# Shaping a nanobody against a bacterial antitoxin domain

A glutamate projects from a helix of the target, an antitoxin Xre/MbcA/ParS-like toxin-binding domain-containing protein from Gammaproteobacteria. The starting nanobody surrounds it with an arginine, a tyrosine and two backbone hydrogen bonds.

Target sequence: MVQSNSSFNIESVSTDEKKTRSTGLKAALNILEKWSLTNQQMMSILGLKKSQFFKAKSDPFSLAVSNDLLERISLVLNIHGALRTVFNNPELVYGFMTSQNHNTFFEGRAPIDVIEGGNFGSLYDVYHRVNALRGGHWQ

Starting nanobody: QLQLVESGGGLVQAGGSLRLSCTASGSTLGMGWFRQGPGKEREFVAYIRVSDGGTYYADSVKGRFTISRDNAKNTLYLQMNSLKSEDTAVYYCAALSVRNIGQIVWGKGTRVTVSS

In silico complex, binder last:
């Protein structure tokens, strides 16, 4: 059985909500680029096909932002926001994702290596691990 | 705007069960449960995503806790079985905001106390 009203209903989304979603997509794309990801990696993380991805890069306001995409955007923004509360150096904020991490969860992988395949579970796992840093229980 | 109201907390003996509920006043993206034990930092418990209902759990609760959502009632549940004293905490419902992208909205929490 499909959960909720089975999916996203764009007809019920106000013009203000559509603008907010597109602004979020633009912000997420900027963050992903600063994590030094390739286009393929960004597509995988956002769950976008090639045509959708390049449409979004050209004009984030031209792509309808589904609830699935919005959830992925929200997790990217939350990872970044959590890092900003932990690190006060912008290079460390963005560099955390590309640096090898010897925490027991990462096992020497960079956080970007964990999420680059686009599996939603991996994105969520990284999000909650980064969010835990805000509580000081990392290591 | 979006408000989350938890219920179902209480006192329970170790080995017992409780079911927490959280009703959302409007649409959300994924929802989850966090908890804060005495003198501890808030920690992740469980999450359920909006698109396909996929679930994720902290290692400490896997196999004992089950998260679920009734979309018709806009209500999130946490079934907690085989409770241990370390499960004593205030449990918070959380949701990813639809309107404020990147914001987590928090409930006020419901207290769970597990006694011997």
């Amino acid at each position: 059985m499909v959960q909720s009203n089975s999916s996203f209903n764009i007809e019920s989304v106000s013009t203000d909500e559509k603008k907010t979603r597109s602004t979020g997509l633009k912000a997420a794309l900027n963050i992903l680029e600063k994590w030094s990801l390739t286009n393929q990696q960004m597509m995988s993380i956002l769950g976008l096909k090639k045509s959708q991805f390049f449409k979004a890069k050209s004009d984030p306001f031209s792509l309808a932002v589904s609830n699935d995409l919005l959830e992925r955007i929200s997790l990217v923004l939350n990872i970044h926001g959590a890092l900003r509360t932990v690190f006060n150096n912008p290079e460390l904020v963005y560099g955390f994702m590309t640096s090898q991490n010897h925490n027991t969860f990462f096992e020497g992988r960079a956080p970007i290596d964990v999420i680059e395949g686009g599996n939603f579970g991996s994105l969520y796992d990284v999000y909650h691990r980064v969010n835990a840093l805000r509580g000081g229980h990392w290591q | 705007q979006l408000q989350l109201v938890e219920s179902g907390g209480g006192l329970v003996q170790a080995g017992g069960s409780l079911r927490l509920s959280c009703t959302a006043s409007g649409s959300t993206l994924g929802m989850g449960w966090f908890r804060q034990g005495p003198g501890k930092e808030r920690e992740f418990v469980a999450y359920i995503r909006v698109s396909d209902g996929g679930t994720y759990y902290a290692d400490s609760v896997k196999g004992r806790f089950t998260i679920s959502r009734d979309n018709a009632k806009n209500t999130l549940y946490l079934q907690m079985n085989s409770l241990k004293s370390e499960d004593t905490a205030v449990y918070y419902c959380a949701a990813l905001s639809v309107r404020n992208i990147g914001q987590i909205v928090w409930g006020k929490g419901t207290r769970v106390t597990v006694s011997s």

All structures and binding changes here are computed predictions, not measurements. Numbering runs sequentially along each chain, without an antibody scheme, making the glutamate target Glu71. Residues belong to the binder unless labelled as the target's. Each candidate is made from, and compared with, the current lead, initially the starting nanobody.

1. Tyr56→Ile replaces a ring resting on target Phe120 and Gly121. The mutation is expected to lower affinity. No reliable bound arrangement emerges, so contacts cannot explain the loss.

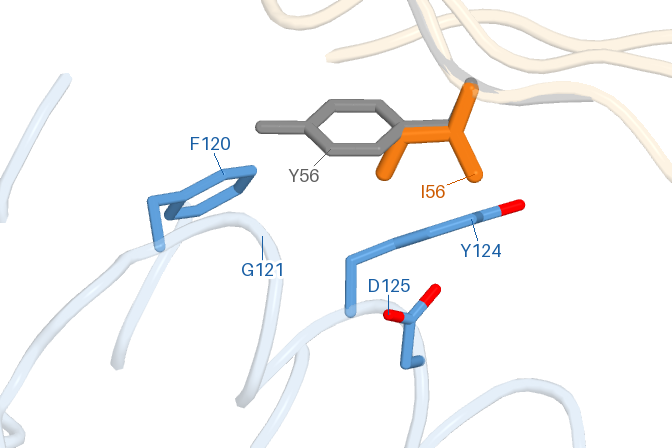
Tyr56→Ile overlaid on the earlier pose near target Phe120 and Gly121, with the old side chain gray, the new one orange and target residues blue. The close-ups each come from a single predicted structure, whose polar contacts are dashed; only those that persist from model to model count as bonds in the text.

2. Tyr56→Thr puts a small polar residue at the same contact with target Phe120 and Gly121. The predicted verdict is an equivalent binder. Threonine only grazes target Gly121, and Arg49 loses its salt bridge to target Asp68. The ring appears dispensable, although the choice of replacement matters.

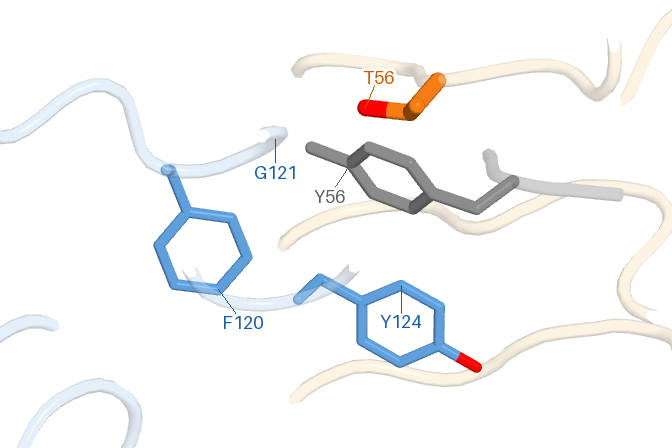
Tyr56→Thr beside target Phe120, Gly121 and Tyr124.

3. Tyr47→Trp enlarges a residue that hydrogen-bonds to target Glu71 and touches target Phe120 and Tyr124, while Gly102→Leu adds a side chain where the backbone bonds to target Asn78. Following both mutations, modelled binding is about as strong as before. Tryptophan keeps the bond but loses target Phe120. Leucine reaches target Leu77, and the Ile101 backbone takes over at target Asn78. These exchanges may balance out.

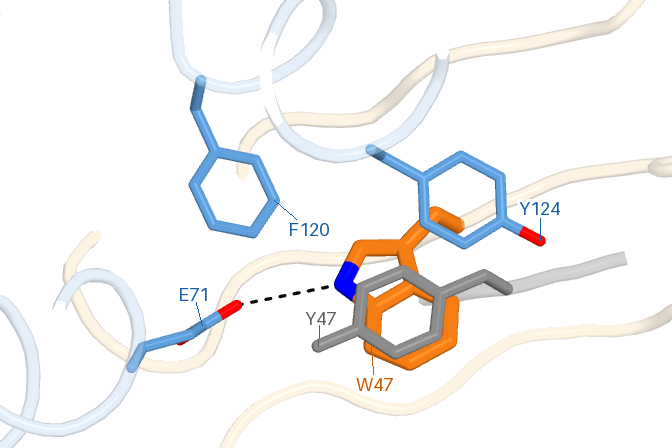
Tyr47→Trp among target Glu71, Phe120 and Tyr124.

4. Leu29→Trp enlarges a side chain lying against target Asn67, Leu70 and Glu71. The prediction: a far worse binder. The candidate cannot be placed with confidence, perhaps because the indole is too bulky to sit against this helix.

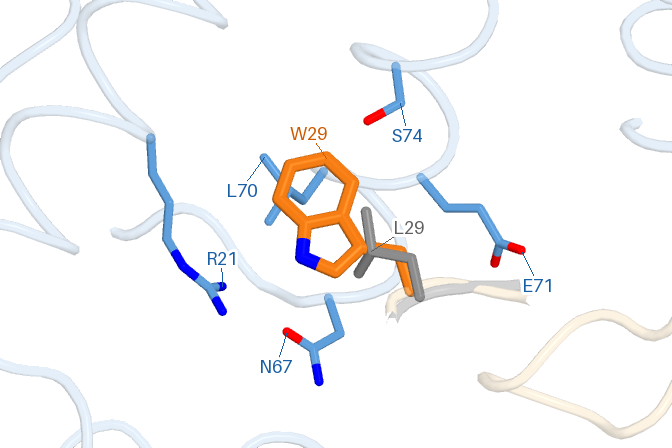
Leu29→Trp overlaid on the earlier pose near target Asn67, Leu70 and Glu71.

5. Ser51→Thr adds a methyl group to a residue hydrogen-bonded to target Asp68. There is reason to expect neither stronger nor weaker binding. Threonine loses the bond but touches target Asn67 and Asp68, apparently an even trade.

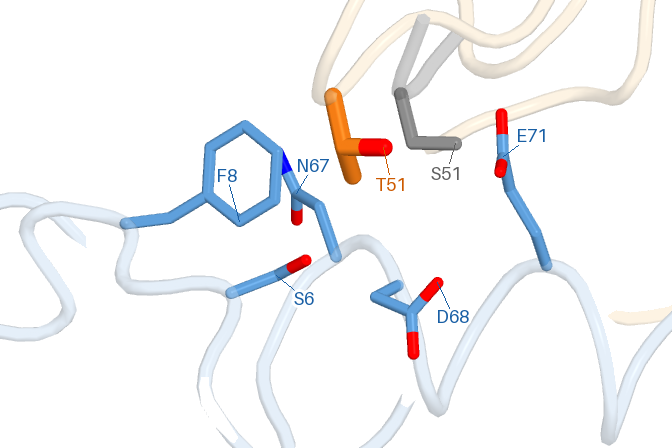
Ser51→Thr beside target Asn67, Asp68 and Glu71.

6. Ile104→Glu puts a carboxylate where a hydrocarbon meets target Asn78 and Tyr127. What this does, in the prediction, is boost binding greatly, and the candidate becomes the current lead. Glutamate stays against target Tyr127 and now hydrogen-bonds to it, suggesting that this patch prefers a polar partner. The whole binder also shifts, which may contribute.

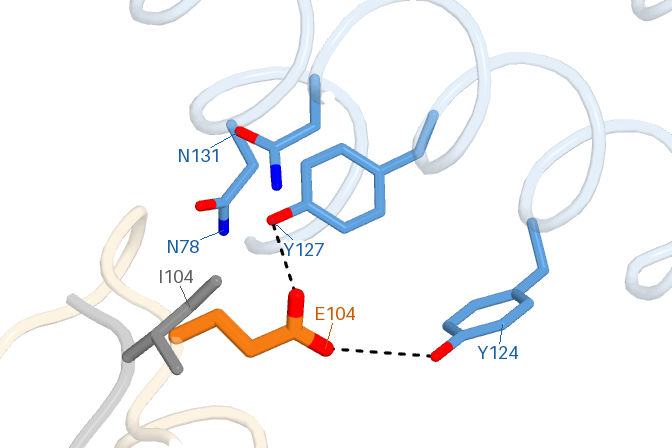
Ile104→Glu among target Asn78, Tyr124, Tyr127 and Asn131.

7. Gly102→Tyr adds a ring where the backbone bonds to target Asn78. The mutation is expected to leave affinity intact, and it is not kept. Tyrosine lies against target Leu77, while Ile101 gains backbone bonds to target Ser74 and Asn78 but leaves target Thr20. Gains and losses seem to cancel.

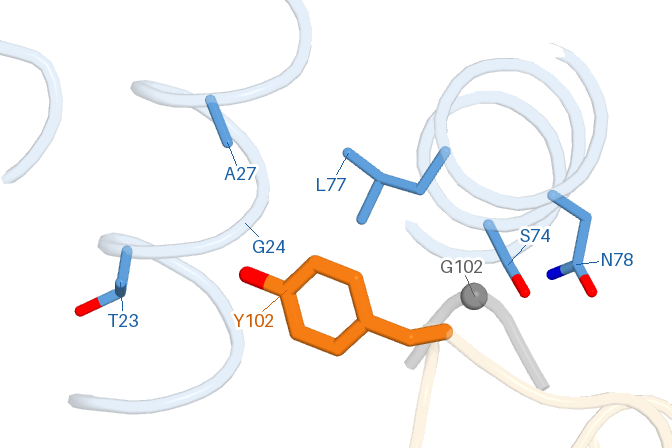
Gly102→Tyr near target Ser74, Leu77 and Asn78.

8. Asp52→Ser, at a position without steady target contact, accompanies Gly102→Tyr, at the glycine bonded to target Asn78. Following these mutations, the nanobody is predicted to bind more strongly, and both enter the current lead. Tyr102 again meets target Leu77, Ser52 brushes target Asp68, and Ser51 gains a hydrogen bond to that aspartate. Since the tyrosine alone changes little, removing a negative charge near target Asp68 plausibly helps, alone or in concert with the ring.

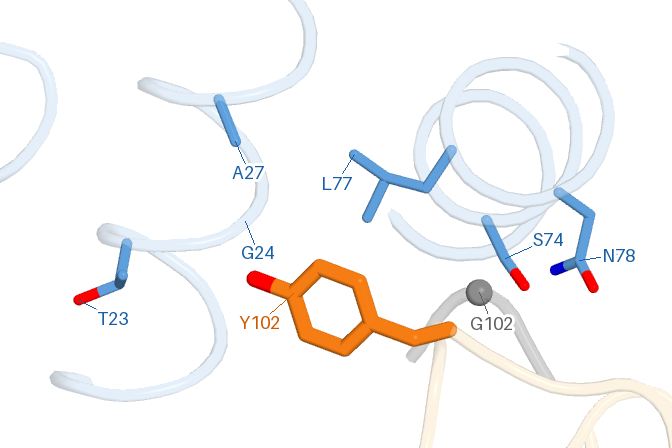
Gly102→Tyr with target Thr23, Ala27, Leu77 and Asn78.

9. Tyr47→Asn and Arg49→Tyr alter two partners of target Glu71 and Phe120. The original tyrosine hydrogen-bonds to that glutamate, and the arginine forms salt bridges with it and target Asp68. The computed verdict is a severely impaired binder. No dependable complex emerges. Leaving the acidic pair without a countercharge is a likely cause, but the two mutations cannot be separated.

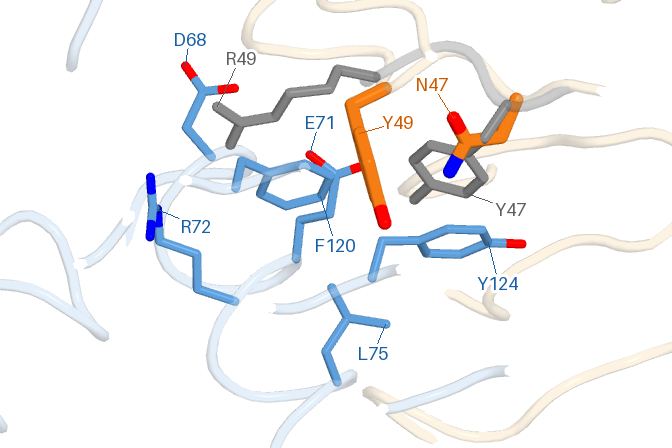
Tyr47→Asn and Arg49→Tyr overlaid on the earlier pose near target Asp68, Glu71 and Phe120.

10. Leu96→Asp and Tyr102→Gln replace side chains resting on target Leu75 and Leu77, respectively. The prediction: a much worse binder. Glutamine retains its leucine contact, but aspartate only skims target Ser74, and Tyr47 loses its bond to target Glu71. A charge in a hydrophobic contact is probably costly, although the lost ring may matter too.

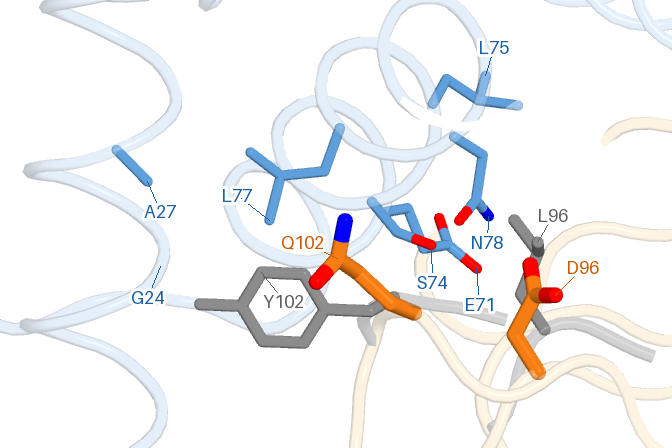
Leu96→Asp and Tyr102→Gln near target Ser74, Leu75 and Leu77.

11. Tyr56→Asp removes the ring on target Phe120 and Gly121, and Ile101→Tyr enlarges a residue fitted against target Leu70, Ser74 and Leu77. There is reason to expect far weaker binding. The modelled placement is uncertain. Crowding at position 101 and the new charge at 56 are both possible causes.

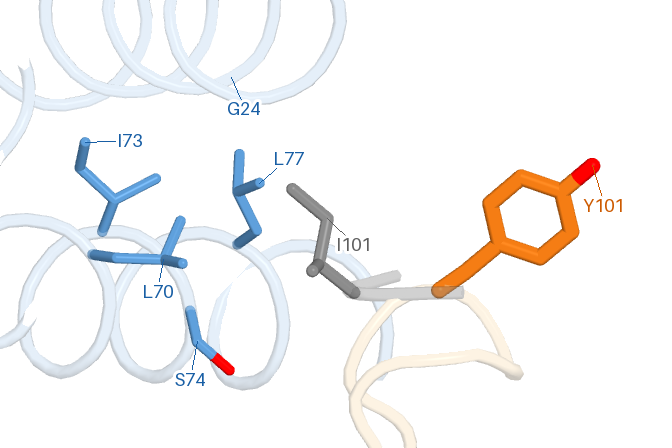
Ile101→Tyr among target Leu70, Ile73, Ser74 and Leu77.

12. Ser52→Asn changes a residue in faint contact with target Asp68, and Glu104→Gln neutralizes the side chain bonded to target Tyr127. What the pair does is boost predicted binding, and both join the current lead. Asn52 has no steady contact. Gln104 keeps the glutamate's bonds and adds one to target Tyr124, while Gly30 and Val50 lose backbone bonds to target Glu71. An amide, able to donate and accept, may suit the two tyrosines, but neither mutation is tested alone.

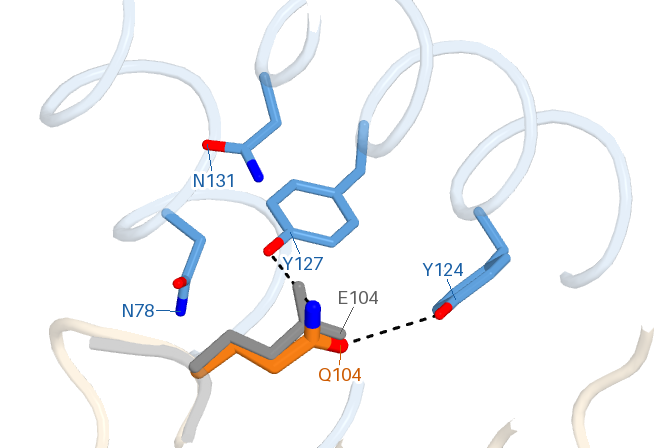
Glu104→Gln among target Asn78, Tyr124 and Tyr127.

13. Tyr47→Phe deletes the hydroxyl bonded to target Glu71, and Ser51→Thr alters a contact with target Asp68. Together they are expected to lower affinity. Phenylalanine still meets target Phe120 and Tyr124 but loses the glutamate, and threonine makes only glancing contacts. Because Ser51→Thr is tolerated in candidate 5, the missing hydrogen bond is the likelier cause.

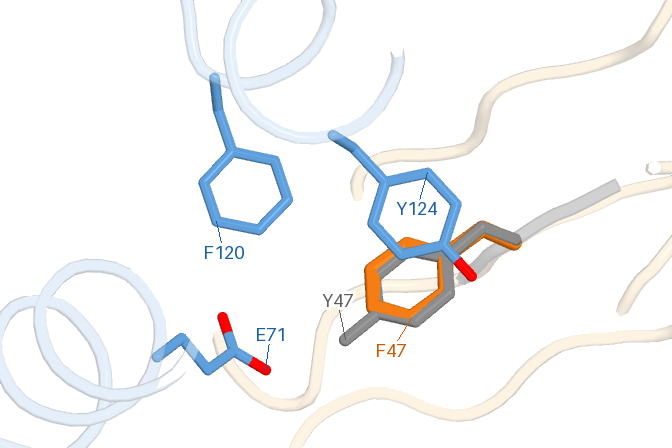
Tyr47→Phe beside target Glu71, Phe120 and Tyr124.

14. Leu96→His replaces the contact with target Leu75, and Gln104→Phe removes the amide bonded to target Tyr124 and Tyr127. The predicted verdict is a greatly impaired binder. Histidine bonds to target Ser74 but leaves the leucine, while phenylalanine touches both tyrosines without hydrogen-bonding to either. Each position may have the wrong polarity for its surroundings, though their shares in the loss are unknown.

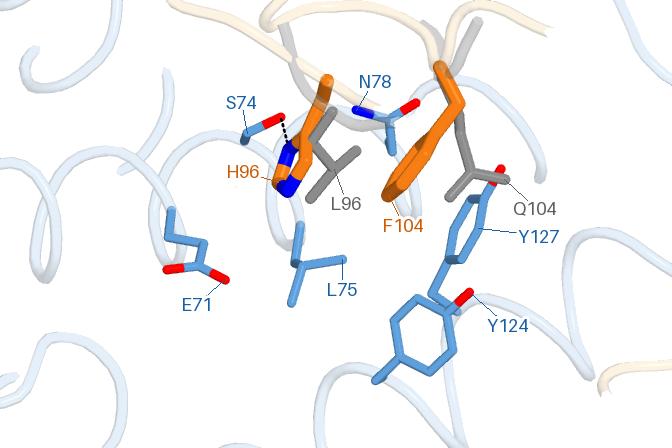
Leu96→His and Gln104→Phe near target Ser74, Leu75, Tyr124 and Tyr127.

15. Tyr102→Asp exchanges the ring on target Leu77 for a short acid. Following this mutation, the nanobody is predicted to bind more weakly. Aspartate still reaches the leucine, but Leu29, Phe34 and Val98 each lose a contact. A carboxylate probably suits this nonpolar neighbour poorly.

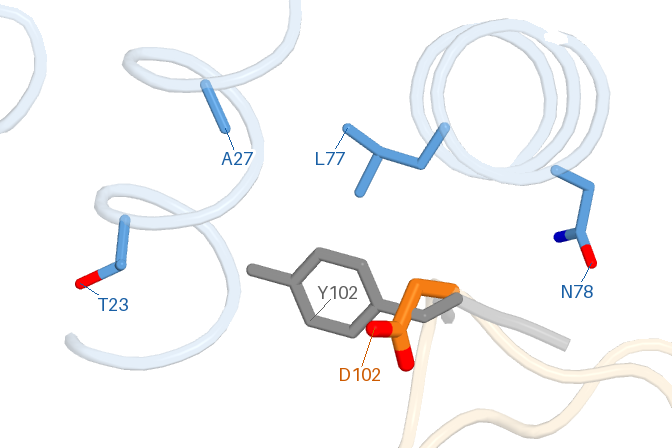
Tyr102→Asp near target Ala27, Leu77 and Asn78.

16. Tyr102→Asp, again at target Leu77, is paired with Gln103→Asn, which shortens a residue lightly touching target Asn78, Arg134 and Gln139. The prediction: a worse binder. Asp102 stays on the leucine, Asn103 grazes only target Asn78, and Gln104 loses its bond to target Tyr124. The aspartate alone could account for the decline.

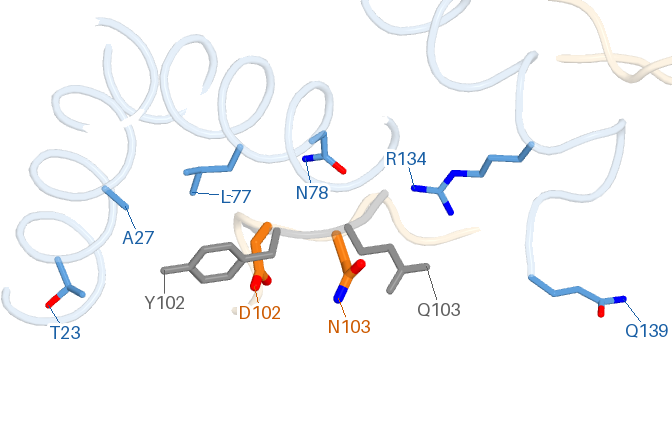
Tyr102→Asp and Gln103→Asn near target Leu77, Asn78, Arg134 and Gln139.

17. Tyr102→Pro and Gln103→Gly remove the same ring on target Leu77 and the glutamine near target Asn78. There is reason to expect much weaker binding. The binder shifts, proline loses the leucine, and Ile101 leaves target Leu70, although the Gly103 backbone bonds to target Asn78. A constrained residue beside a very flexible one may reshape the loop.

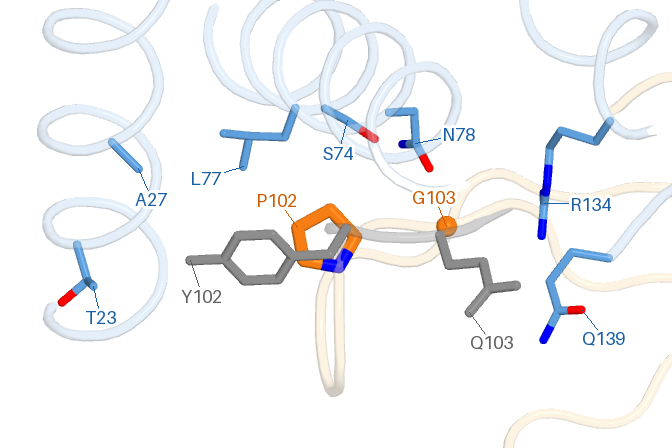
Tyr102→Pro and Gln103→Gly near target Ser74, Leu77 and Asn78.

18. Leu29→Val shortens the side chain on target Asn67, Leu70 and Glu71, and Arg49→Tyr removes the salt bridges to target Asp68 and Glu71. What the pair does is sharply reduce predicted binding. No trustworthy arrangement is found. Candidate 9 shares Arg49→Tyr and fares similarly, which implicates the lost arginine without isolating it.

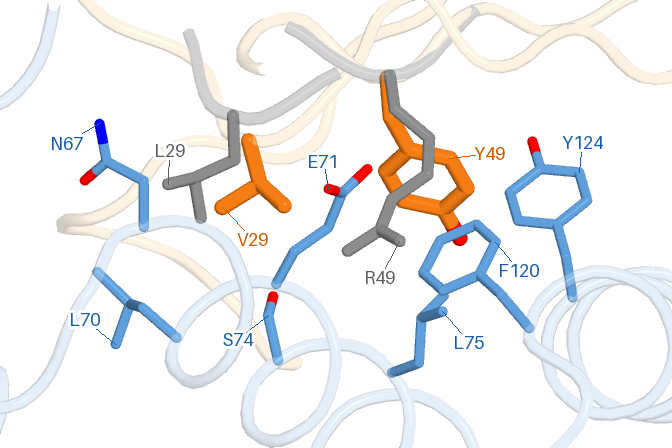
Leu29→Val and Arg49→Tyr overlaid on the earlier pose near target Asn67, Leu70, Glu71 and Phe120.

The best design overall is candidate 12, which differs from the start by Asp52→Asn, Gly102→Tyr and Ile104→Gln. It is predicted to bind far better than the starting nanobody, and its interface is modelled with confidence.

Final nanobody: QLQLVESGGGLVQAGGSLRLSCTASGSTLGMGWFRQGPGKEREFVAYIRVSNGGTYYADSVKGRFTISRDNAKNTLYLQMNSLKSEDTAVYYCAALSVRNIYQQVWGKGTRVTVSS

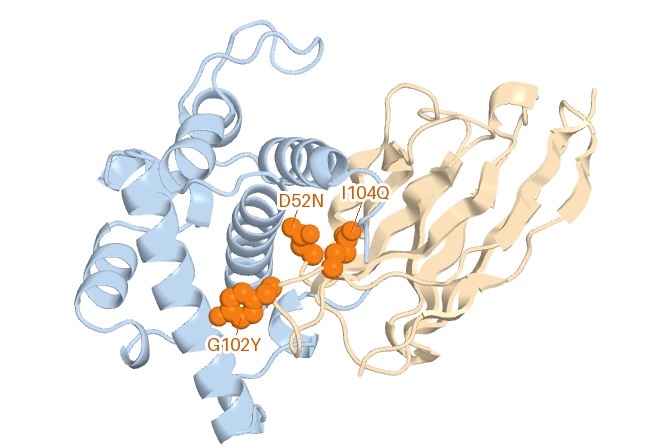
The final complex, with the target pale blue, the binder pale orange and side chains that differ from the start as orange spheres.

Against this target, the predictions favor a binder that matches three kinds of surface. For the acidic target residues Asp68 and Glu71, they favor arginine at binder position 49, an aromatic hydrogen-bond donor at 47 and probably an uncharged residue at 52. For target Leu70, Leu75 and Leu77, they favor medium-sized aliphatic side chains at 29, 96 and 101, with room for tyrosine at 102. For target Tyr124 and Tyr127, they favor a hydrogen-bonding side chain at 104, where glutamate gives the largest single gain and glutamine reaches both rings.

The predictions argue against tryptophan at 29, isoleucine at 56 and aspartate at 102. Less directly, paired mutations warn against removing the charge at 49 or the donor at 47, making 96 polar, enlarging 101, returning 104 to a hydrocarbon, and placing proline and glycine at 102 and 103.